# Mutating a nanobody against a Bacteroidota response regulator

The target was a response regulator from Bacteroidota, possibly a single domain of it.

Target sequence: MNENNFPNILIAEDVESNFLYLKAVLSKLNATVFWAKNGLEAVAICNPENAIDLVLMDLQMPEMNGYEATLALKKKYPELPIIAQTAFAMSDDREKAMDVGCDDYLAKPIKSKDLLFVVGKFIKF

Starting nanobody, numbered sequentially along the chain: DVQLQESGGGLVQAGGSLRLSCAASGSISRFWMMGWWRQAPGKEREFVARITNRGYTKLADSVKGRFTISIDSAENTLALQMNRLKPEDTAVYYCFAKGRGEYWGQGTQVTVSS

Backbone model:
């Protein structure tokens, strides 16, 4: 149970340096950050005890892992905001993210200002 | 301690409309989202709609184009406008809120007759 005003944000990202960057940006908002290294971990971490409030899901992981995880999470938690991390400049990446139920997207490379703006649509800081 | 109270349920003929309201005992501005779930007899509870404190909405596919979710900050209430109601919309509708915890109302019955 989240006992304070700080949101619990899950970052699904298989590359540690990318995760650490996103974590550093979100830590400015006092978010509690969870790390999933693949889609199976993301689904497992999204449980009642962790009370995840928002997911940043990297869809560019090898194979369709992020897309499958998004479908599974949206089936279990339709209200849970899931923001896709997508490849820059490919319009069909945006369409695929929305088709699997993502609530918004961020094109890589992710600028800190854009991350904070998009997250702020769903979380009050 | 936050309490949520639904109102506006009732009996309506198919094709009709109802407006549900959810009042909160504390300011709703503290929540980052509010919404509605419903449970029909013999079925599991299902998501209907949610709205964030900045106005971003998500509706279940089964109600898109028929239901509208909104917040009235002046009245400190959440609303669900339900149009073109179908018998399959018959359920108990629960208000929920998230933000520093998760809160649920007691539910209001909506019955859509054919």
């Amino acid at each position: 149970m989240n006992e304070n005003n700080f949101p619990n944000i899950l970052i699904a990202e298989d590359v540690e340096s990318n995760f650490l960057y996103l974590k550093a940006v979100l830590s400015k908002l006092n978010a509690t950050v969870f790390w999933a290294k693949n889609g199976l971990e993301a689904v497992a971490i999204c449980n009642p005890e962790n009370a995840i409030d928002l997911v940043l899901m990297d869809l560019q992981m090898p194979e369709m892992n992020g897309y499958e995880a998004t479908l599974a999470l949206k089936k279990k938690y339709p209200e849970l905001p899931i923001i896709a991390q997508t490849a820059f400049a490919m319009s069909d990446d945006r369409e695929k993210a929305m088709d699997v139920g993502c609530d918004d997207y961020l094109a890589k490379p992710i600028k800190s200002k854009d991350l904070l703006f998009v997250v702020g649509k769903f979380i009050k800081f | 301690d936050v309490q949520l109270q639904e109102s506006g349920g009732g009996l309506v003929q198919a094709g009709g409309s109802l407006r549900l309201s959810c009042a909160a005992s504390g300011s709703i501005s503290r929540f980052w989202m509010m919404g509605w779930w419903r449970q029909a007899p013999g079925k599991e509870r299902e998501f209907v709609a949610r709205i964030t404190n900045r106005g971003y909405t998500k509706l279940a596919d089964s109600v898109k184009g028929r239901f509208t979710i909104s917040i009235d900050s002046a009245e400190n209430t959440l609303a669900l406008q339900m149009n073109r109601l179908k018998p399959e919309d018959t359920a108990v509708y629960y208000c929920f809120a998230k933000g520093r915890g998760e809160y649920w109302g007691q539910g209001t019955q909506v019955t859509v007759s054919s």

All structures and changes in binding described here were predicted by computation rather than measured.

## Trial 1

The starting design, the first baseline, received two CDR2 mutations: R to E at position 50 and Y to S at position 56. R50 had rested against target E79 and formed a salt bridge with target D103, while Y56 had lain against target K121.

The pair was predicted to be a large setback. The variant could not be placed reliably on the target. A glutamate facing two acidic residues would probably be repelled, although losing the aromatic ring may also have mattered.

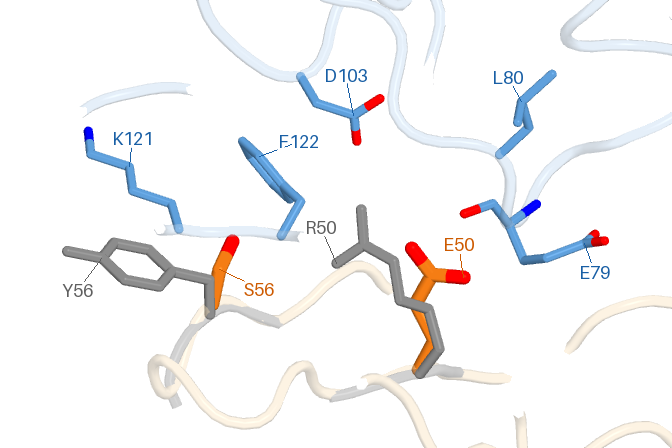
R50E and Y56S overlaid on the baseline pose, with old side chains gray, new ones orange, and target residues including E79, D103 and K121 blue. Each close-up shows one of several predicted models, with close polar atoms joined by dashes; the text follows the consensus of the predictions, so the two can differ.

## Trial 2

M to T at position 33, in CDR1, was combined with R to L at position 54, in CDR2. M33 had touched target P81, and R54 had hydrogen-bonded to the backbone of target G120.

Predicted affinity declined steeply from the baseline, and no dependable binding geometry emerged. Threonine has less reach than methionine, and a leucine side chain cannot donate a hydrogen bond, so either could have been responsible.

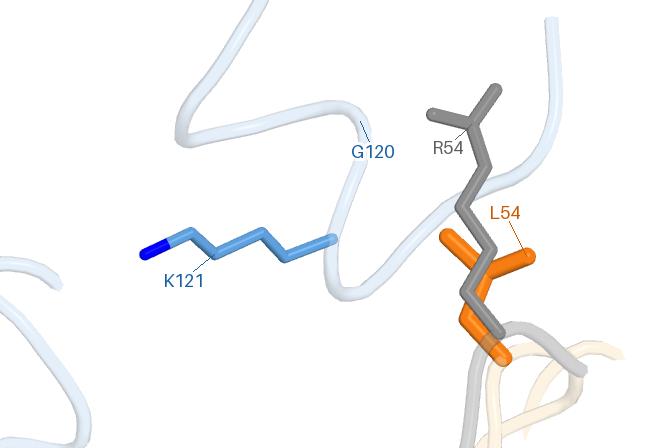
R54L beside target G120 and K121.

## Trial 3

The mutation was N to D at position 53, in CDR2, where the asparagine had only grazed target K124.

The variant's affinity was estimated to be higher than the baseline's, and it became the new baseline. The aspartate lay against K124 and formed a salt bridge with it. Adding a complementary charge with little change in size apparently outweighed the loss of the hydrogen bond between binder R54 and target G120.

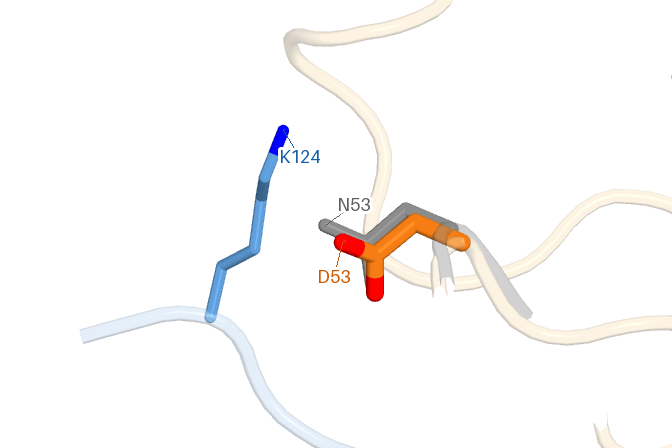
N53D beside target K124.

## Trial 4

This trial paired W to Y at position 32, in CDR1, with Y to Q at position 56. W32 had nestled among target P7, D53, I123 and K124, and Y56 had contacted target K121.

The modelled complex held together far less tightly than the baseline and had no trustworthy structure. Tyrosine may have been too small to cover the tryptophan's patch, but its effect could not be separated from that of the glutamine.

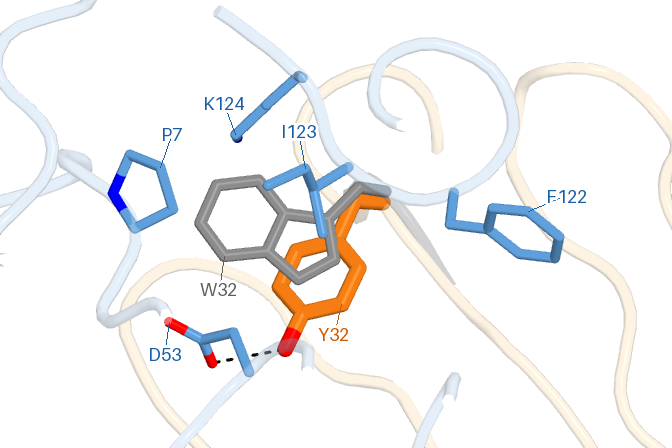
W32Y among target P7, D53, F122, I123 and K124.

## Trial 5

The mutations were R to Y at position 54 and Y to D at position 56. In the baseline, R54 only brushed target G120 and K121, whereas Y56 leaned on K121.

The resulting nanobody was predicted to be a much looser binder than the baseline, with no well-defined placement. An aspartate might in principle pair with K121, but no benefit appeared. Every variant lacking Y56 had fared badly, suggesting that the ring mattered, though each had carried a second mutation.

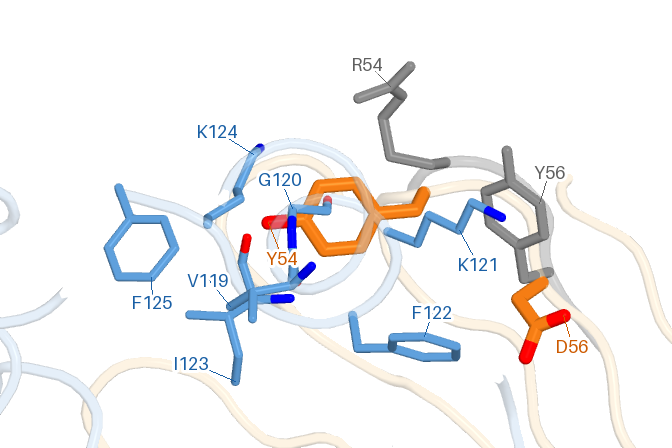
R54Y and Y56D overlaid on the baseline pose, along target V119 to F125.

## Trial 6

K to T at position 58 altered a CDR2 lysine that had sat near the like charge of target K74 and hydrogen-bonded to the backbone of target G101.

The mutation was computed to be a setback. T58 made only marginal contact with target D103. Any relief from repulsion seemed to be worth less than the lysine's long reach and ability to donate a hydrogen bond.

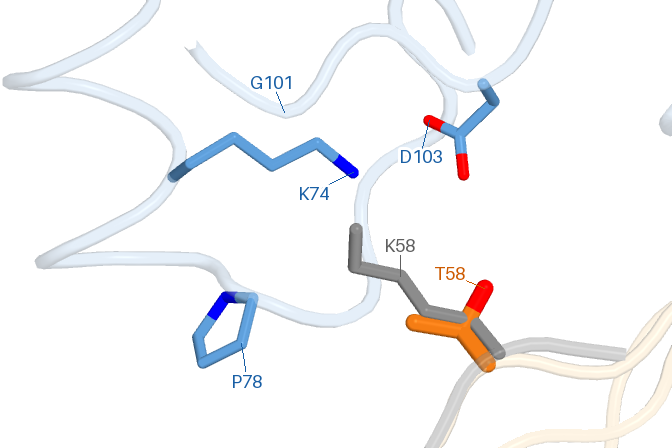
K58T near target K74, P78, G101 and D103.

## Trial 7

In CDR3, R to L at position 100 replaced an arginine that had rested on target N5.

The affinity prediction showed a large decline from the baseline. No reliable complex was obtained, so the new contacts were unknown. A branched hydrocarbon side chain may have been a poor match for the polar, asparagine-rich N-terminus of the target.

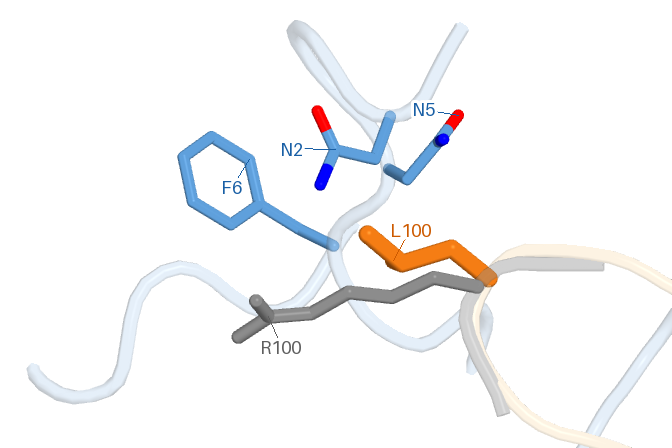
R100L overlaid on the baseline pose, near target N2, N5 and F6.

## Trial 8

M to N at position 33 was tested alone. In this baseline, the methionine lay against both E79 and P81 of the target.

The variant's affinity was estimated to be lower than the baseline's. N33 scarcely reached either residue. A long, flexible, nonpolar side chain probably fitted against the proline ring better than a short amide did.

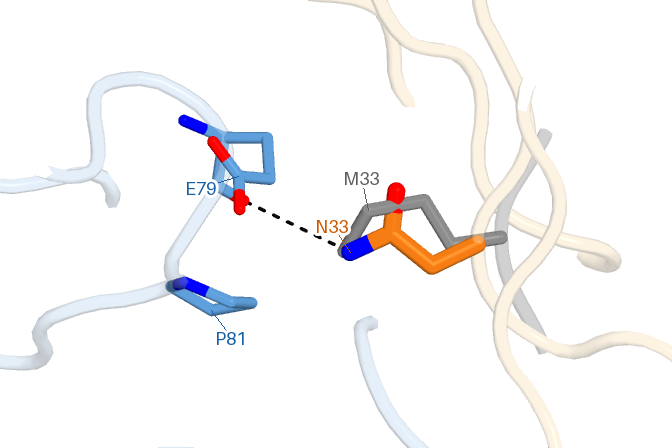
M33N beside target E79 and P81.

## Trial 9

T to S at position 52, in CDR2, accompanied K to R at position 98, in CDR3. T52 had hydrogen-bonded to the backbone of target K121 and touched target F122. K98 had made no persistent contact.

The complex was predicted to bind more tightly than the baseline, and both mutations were carried forward. S52 kept the bond to K121, while R98 gained a hydrogen bond to the backbone of target A51 and a salt bridge with target D53. Arginine's broad guanidinium group can serve two partners at once, which offered a plausible explanation, but neither mutation was tested alone.

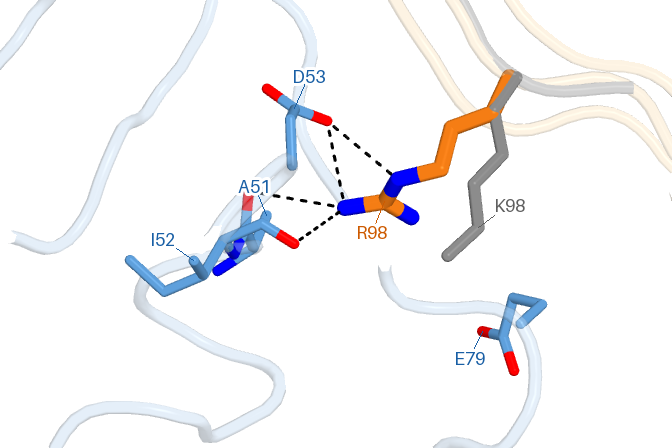
K98R near target A51, I52, D53 and E79.

## Trial 10

The mutation was R to I at position 100. The arginine now made only glancing contact with target N2, N4 and N5.

The result was predicted to be a far looser binder than the baseline, and its position on the target was unresolved. Losing such light contacts hardly explained the drop. As with leucine, the cost may have come from placing a bulky hydrophobic group in polar surroundings.

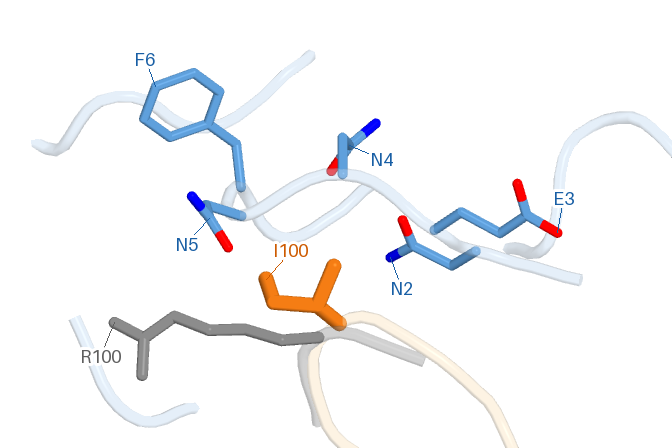
R100I overlaid on the baseline pose, along target N2 to F6.

## Trial 11

G to L at position 101 added a side chain to CDR3 where the binder's glycine had shared a backbone-to-backbone hydrogen bond with target N2.

By the prediction, this was a major setback. L101 lacked that bond and merely skimmed target E3, while binder R54 lost its packing against target K121. Glycine permits backbone conformations that other residues resist, so leucine may have distorted the loop.

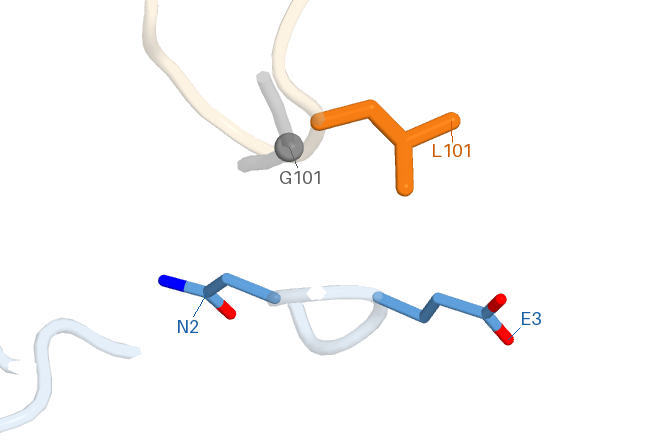
Binder G101L beside target N2 and E3.

## Trial 12

K to D at position 58 reversed the charge of the lysine lying close to target K74.

Predicted affinity fell far below the baseline, and the variant found no convincing pose. Attraction to K74 would have suggested the opposite. Target D103 was also nearby, however, so a short acidic side chain may have introduced a new repulsion or competed for binder R50.

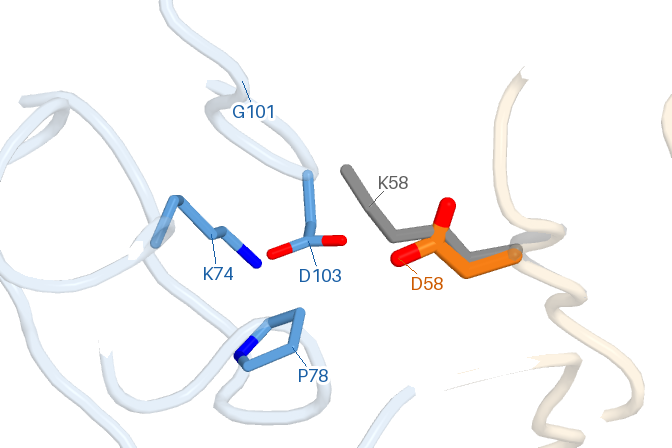
K58D overlaid on the baseline pose, near target K74, P78, G101 and D103.

## Trial 13

R to G at position 100 removed the side chain of a residue that had lightly touched target N2, N4 and N5.

The variant's affinity was estimated to be close to that of the baseline, which was retained. G100 still grazed N4 and N5. The arginine thus appeared dispensable here, supporting the inference that leucine and isoleucine had done harm through what they added.

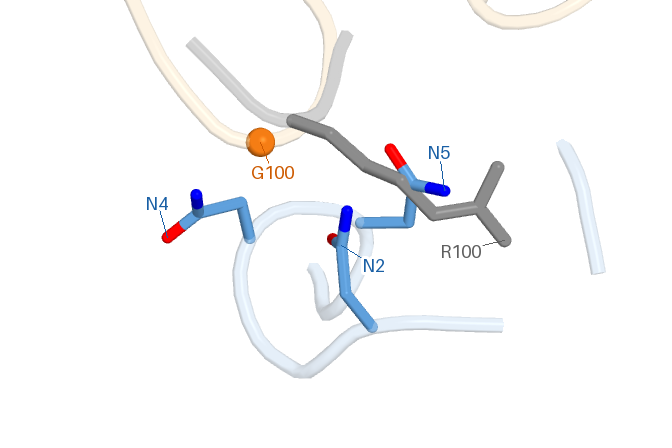
R100G near target N2, N4 and N5.

## Trial 14

D to W at position 53 replaced the binder's aspartate, which had lain against target K124 and formed a salt bridge with it.

The modelled complex bound more tightly than the baseline, and the variant took its place. W53 hydrogen-bonded to the backbone at target G120 and I123 and pressed against F122, I123 and K124. Binder R100 also gained a hydrogen bond to the backbone of target N5. The large indole, offering both surface and a hydrogen-bond donor, apparently gave more than the charge pair had.

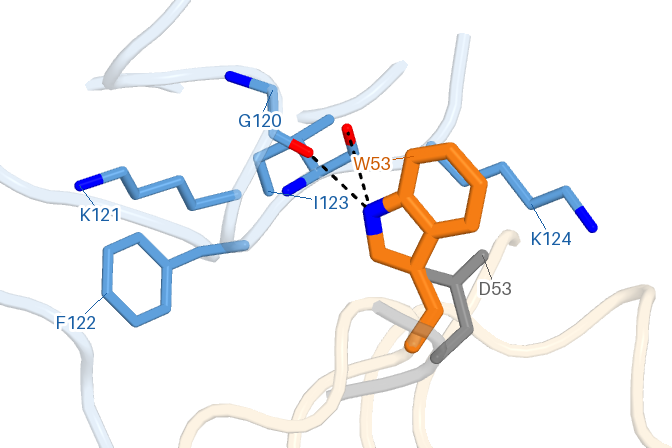
Binder D53W along target G120 to K124.

## Trial 15

The mutation was G to D at position 101. In the current baseline, this binder glycine had no lasting contact with the target.

The resulting nanobody was predicted to bind much more loosely than the baseline and could not be positioned with confidence. Lost contacts did not explain this. Since chemically unlike replacements had both fared badly, the loop probably needed glycine's small size or flexibility.

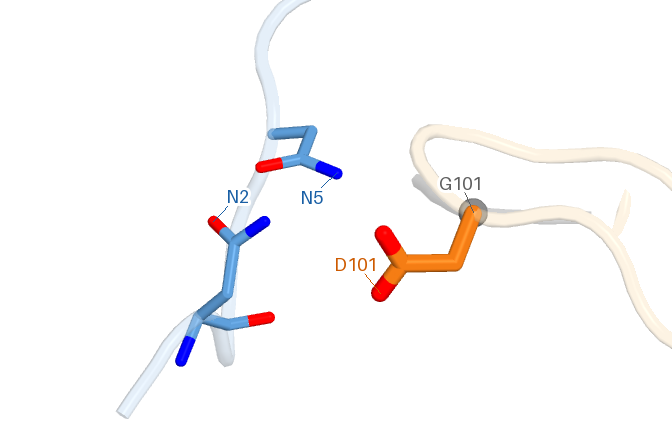
Binder G101D overlaid on the baseline pose, near target N2 and N5.

## Trial 16

F to L at position 31, in CDR1, was combined with R to M at position 98. F31 had just reached target K124, while R98 had bonded to the backbone of target A51 and paired with target D53.

Together, the mutations were a predicted setback. The L31 backbone formed a hydrogen bond to K124, but M98 lost both polar interactions and only brushed D53. This was consistent with a useful role for the arginine, although L31 could have contributed to the decline.

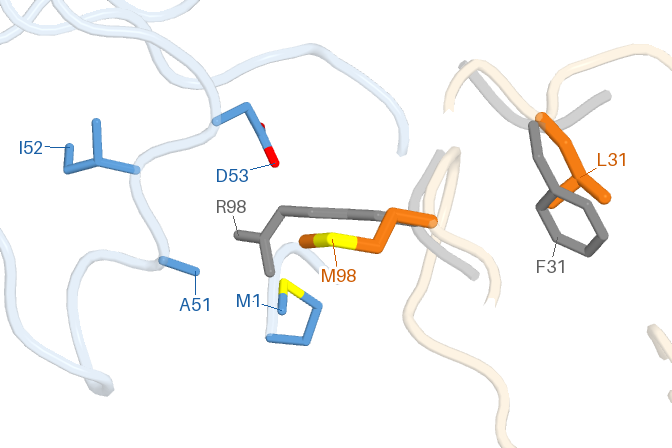
R98M and F31L, shown with target M1, A51, I52 and D53.

## Trial 17

The mutations were R to Y at position 50 and K to Y at position 58. Both old residues had been near target K74. R50 had also lain against target E79, hydrogen-bonded to its backbone and formed a salt bridge with target D103.

Computed affinity dropped sharply from the baseline, with no credible binding arrangement. Tyrosine could not reproduce the salt bridge, and two rigid rings may have crowded the site. The share of each mutation remained unknown.

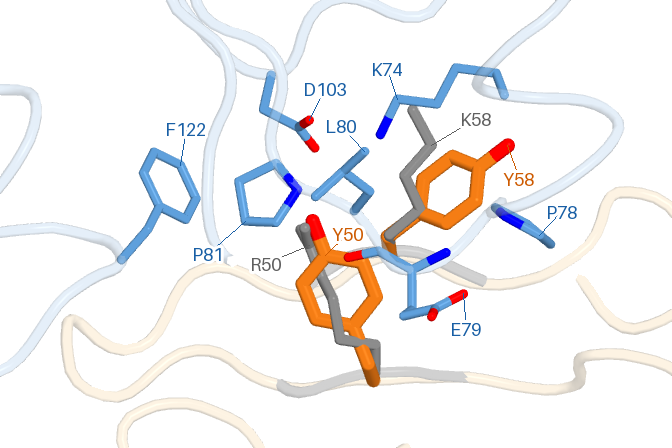
R50Y and K58Y overlaid on the baseline pose, near target K74, E79 and D103.

## Trial 18

W to N at position 53 restored the starting residue. The tryptophan had bonded to the backbone at target G120 and I123 and covered F122, I123 and K124.

The variant's affinity was estimated to be far lower than the baseline's. N53 kept only a faint contact with K124, and binder Y56 lost its packing against target F122. The tryptophan therefore seemed both to grip the target and to help seat the rest of CDR2.

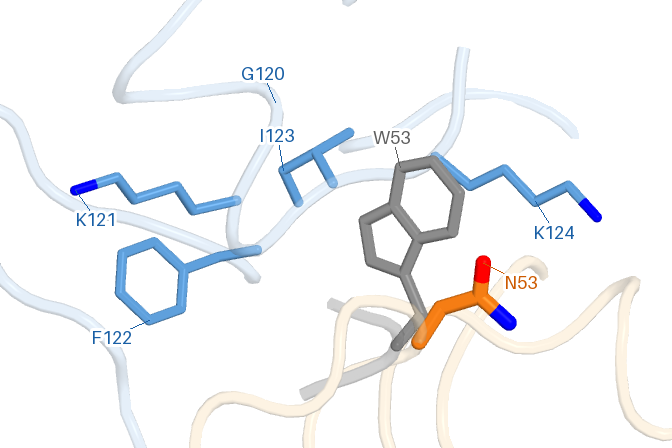
W53N along target G120 to K124.

## What the predictions favored

The best design came from trial 14 and was predicted to bind far better than the start. It carried T to S at position 52, N to W at position 53 and K to R at position 98.

Final sequence: DVQLQESGGGLVQAGGSLRLSCAASGSISRFWMMGWWRQAPGKEREFVARISWRGYTKLADSVKGRFTISIDSAENTLALQMNRLKPEDTAVYYCFARGRGEYWGQGTQVTVSS

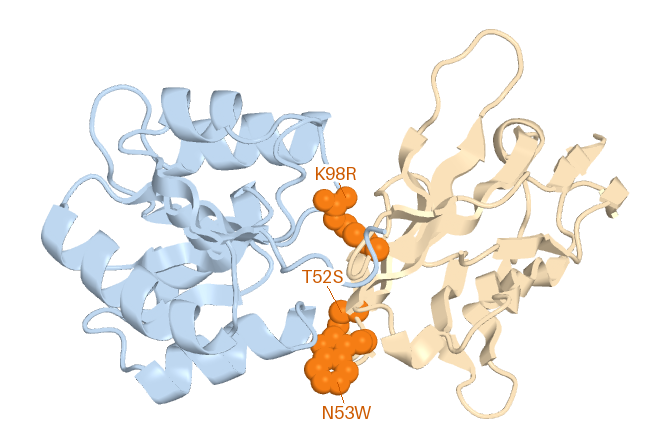
The final complex, with the target pale blue, the binder pale orange and side chains that differ from the start shown as orange spheres.

Along target G120 to K124, the predictions favored large aromatic side chains and hydrogen bonds to the backbone. The clearest case was binder position 53, where tryptophan surpassed aspartate and both surpassed asparagine. Binder W32 and Y56 covered the same stretch, though they were only mutated alongside other residues. A small hydroxyl side chain at position 52 and the backbone of S29 added hydrogen bonds.

Around target P78, E79 and P81, the modelled interface used the nonpolar surfaces of binder M33, W37, F47 and F96, of which only M33 was tested. It also placed arginine opposite the target's aspartates, with binder R50 facing D103 and R98 facing D53, although that evidence came from paired mutations. Lysine was preferred at binder position 58 despite the neighboring target K74.

The predictions argued against shortening binder M33, giving up the positive charges at positions 50 and 58, and replacing the glycine at position 101. At position 100, beside the target's polar N-terminus, they tolerated arginine or glycine and strongly disfavored branched hydrophobic side chains.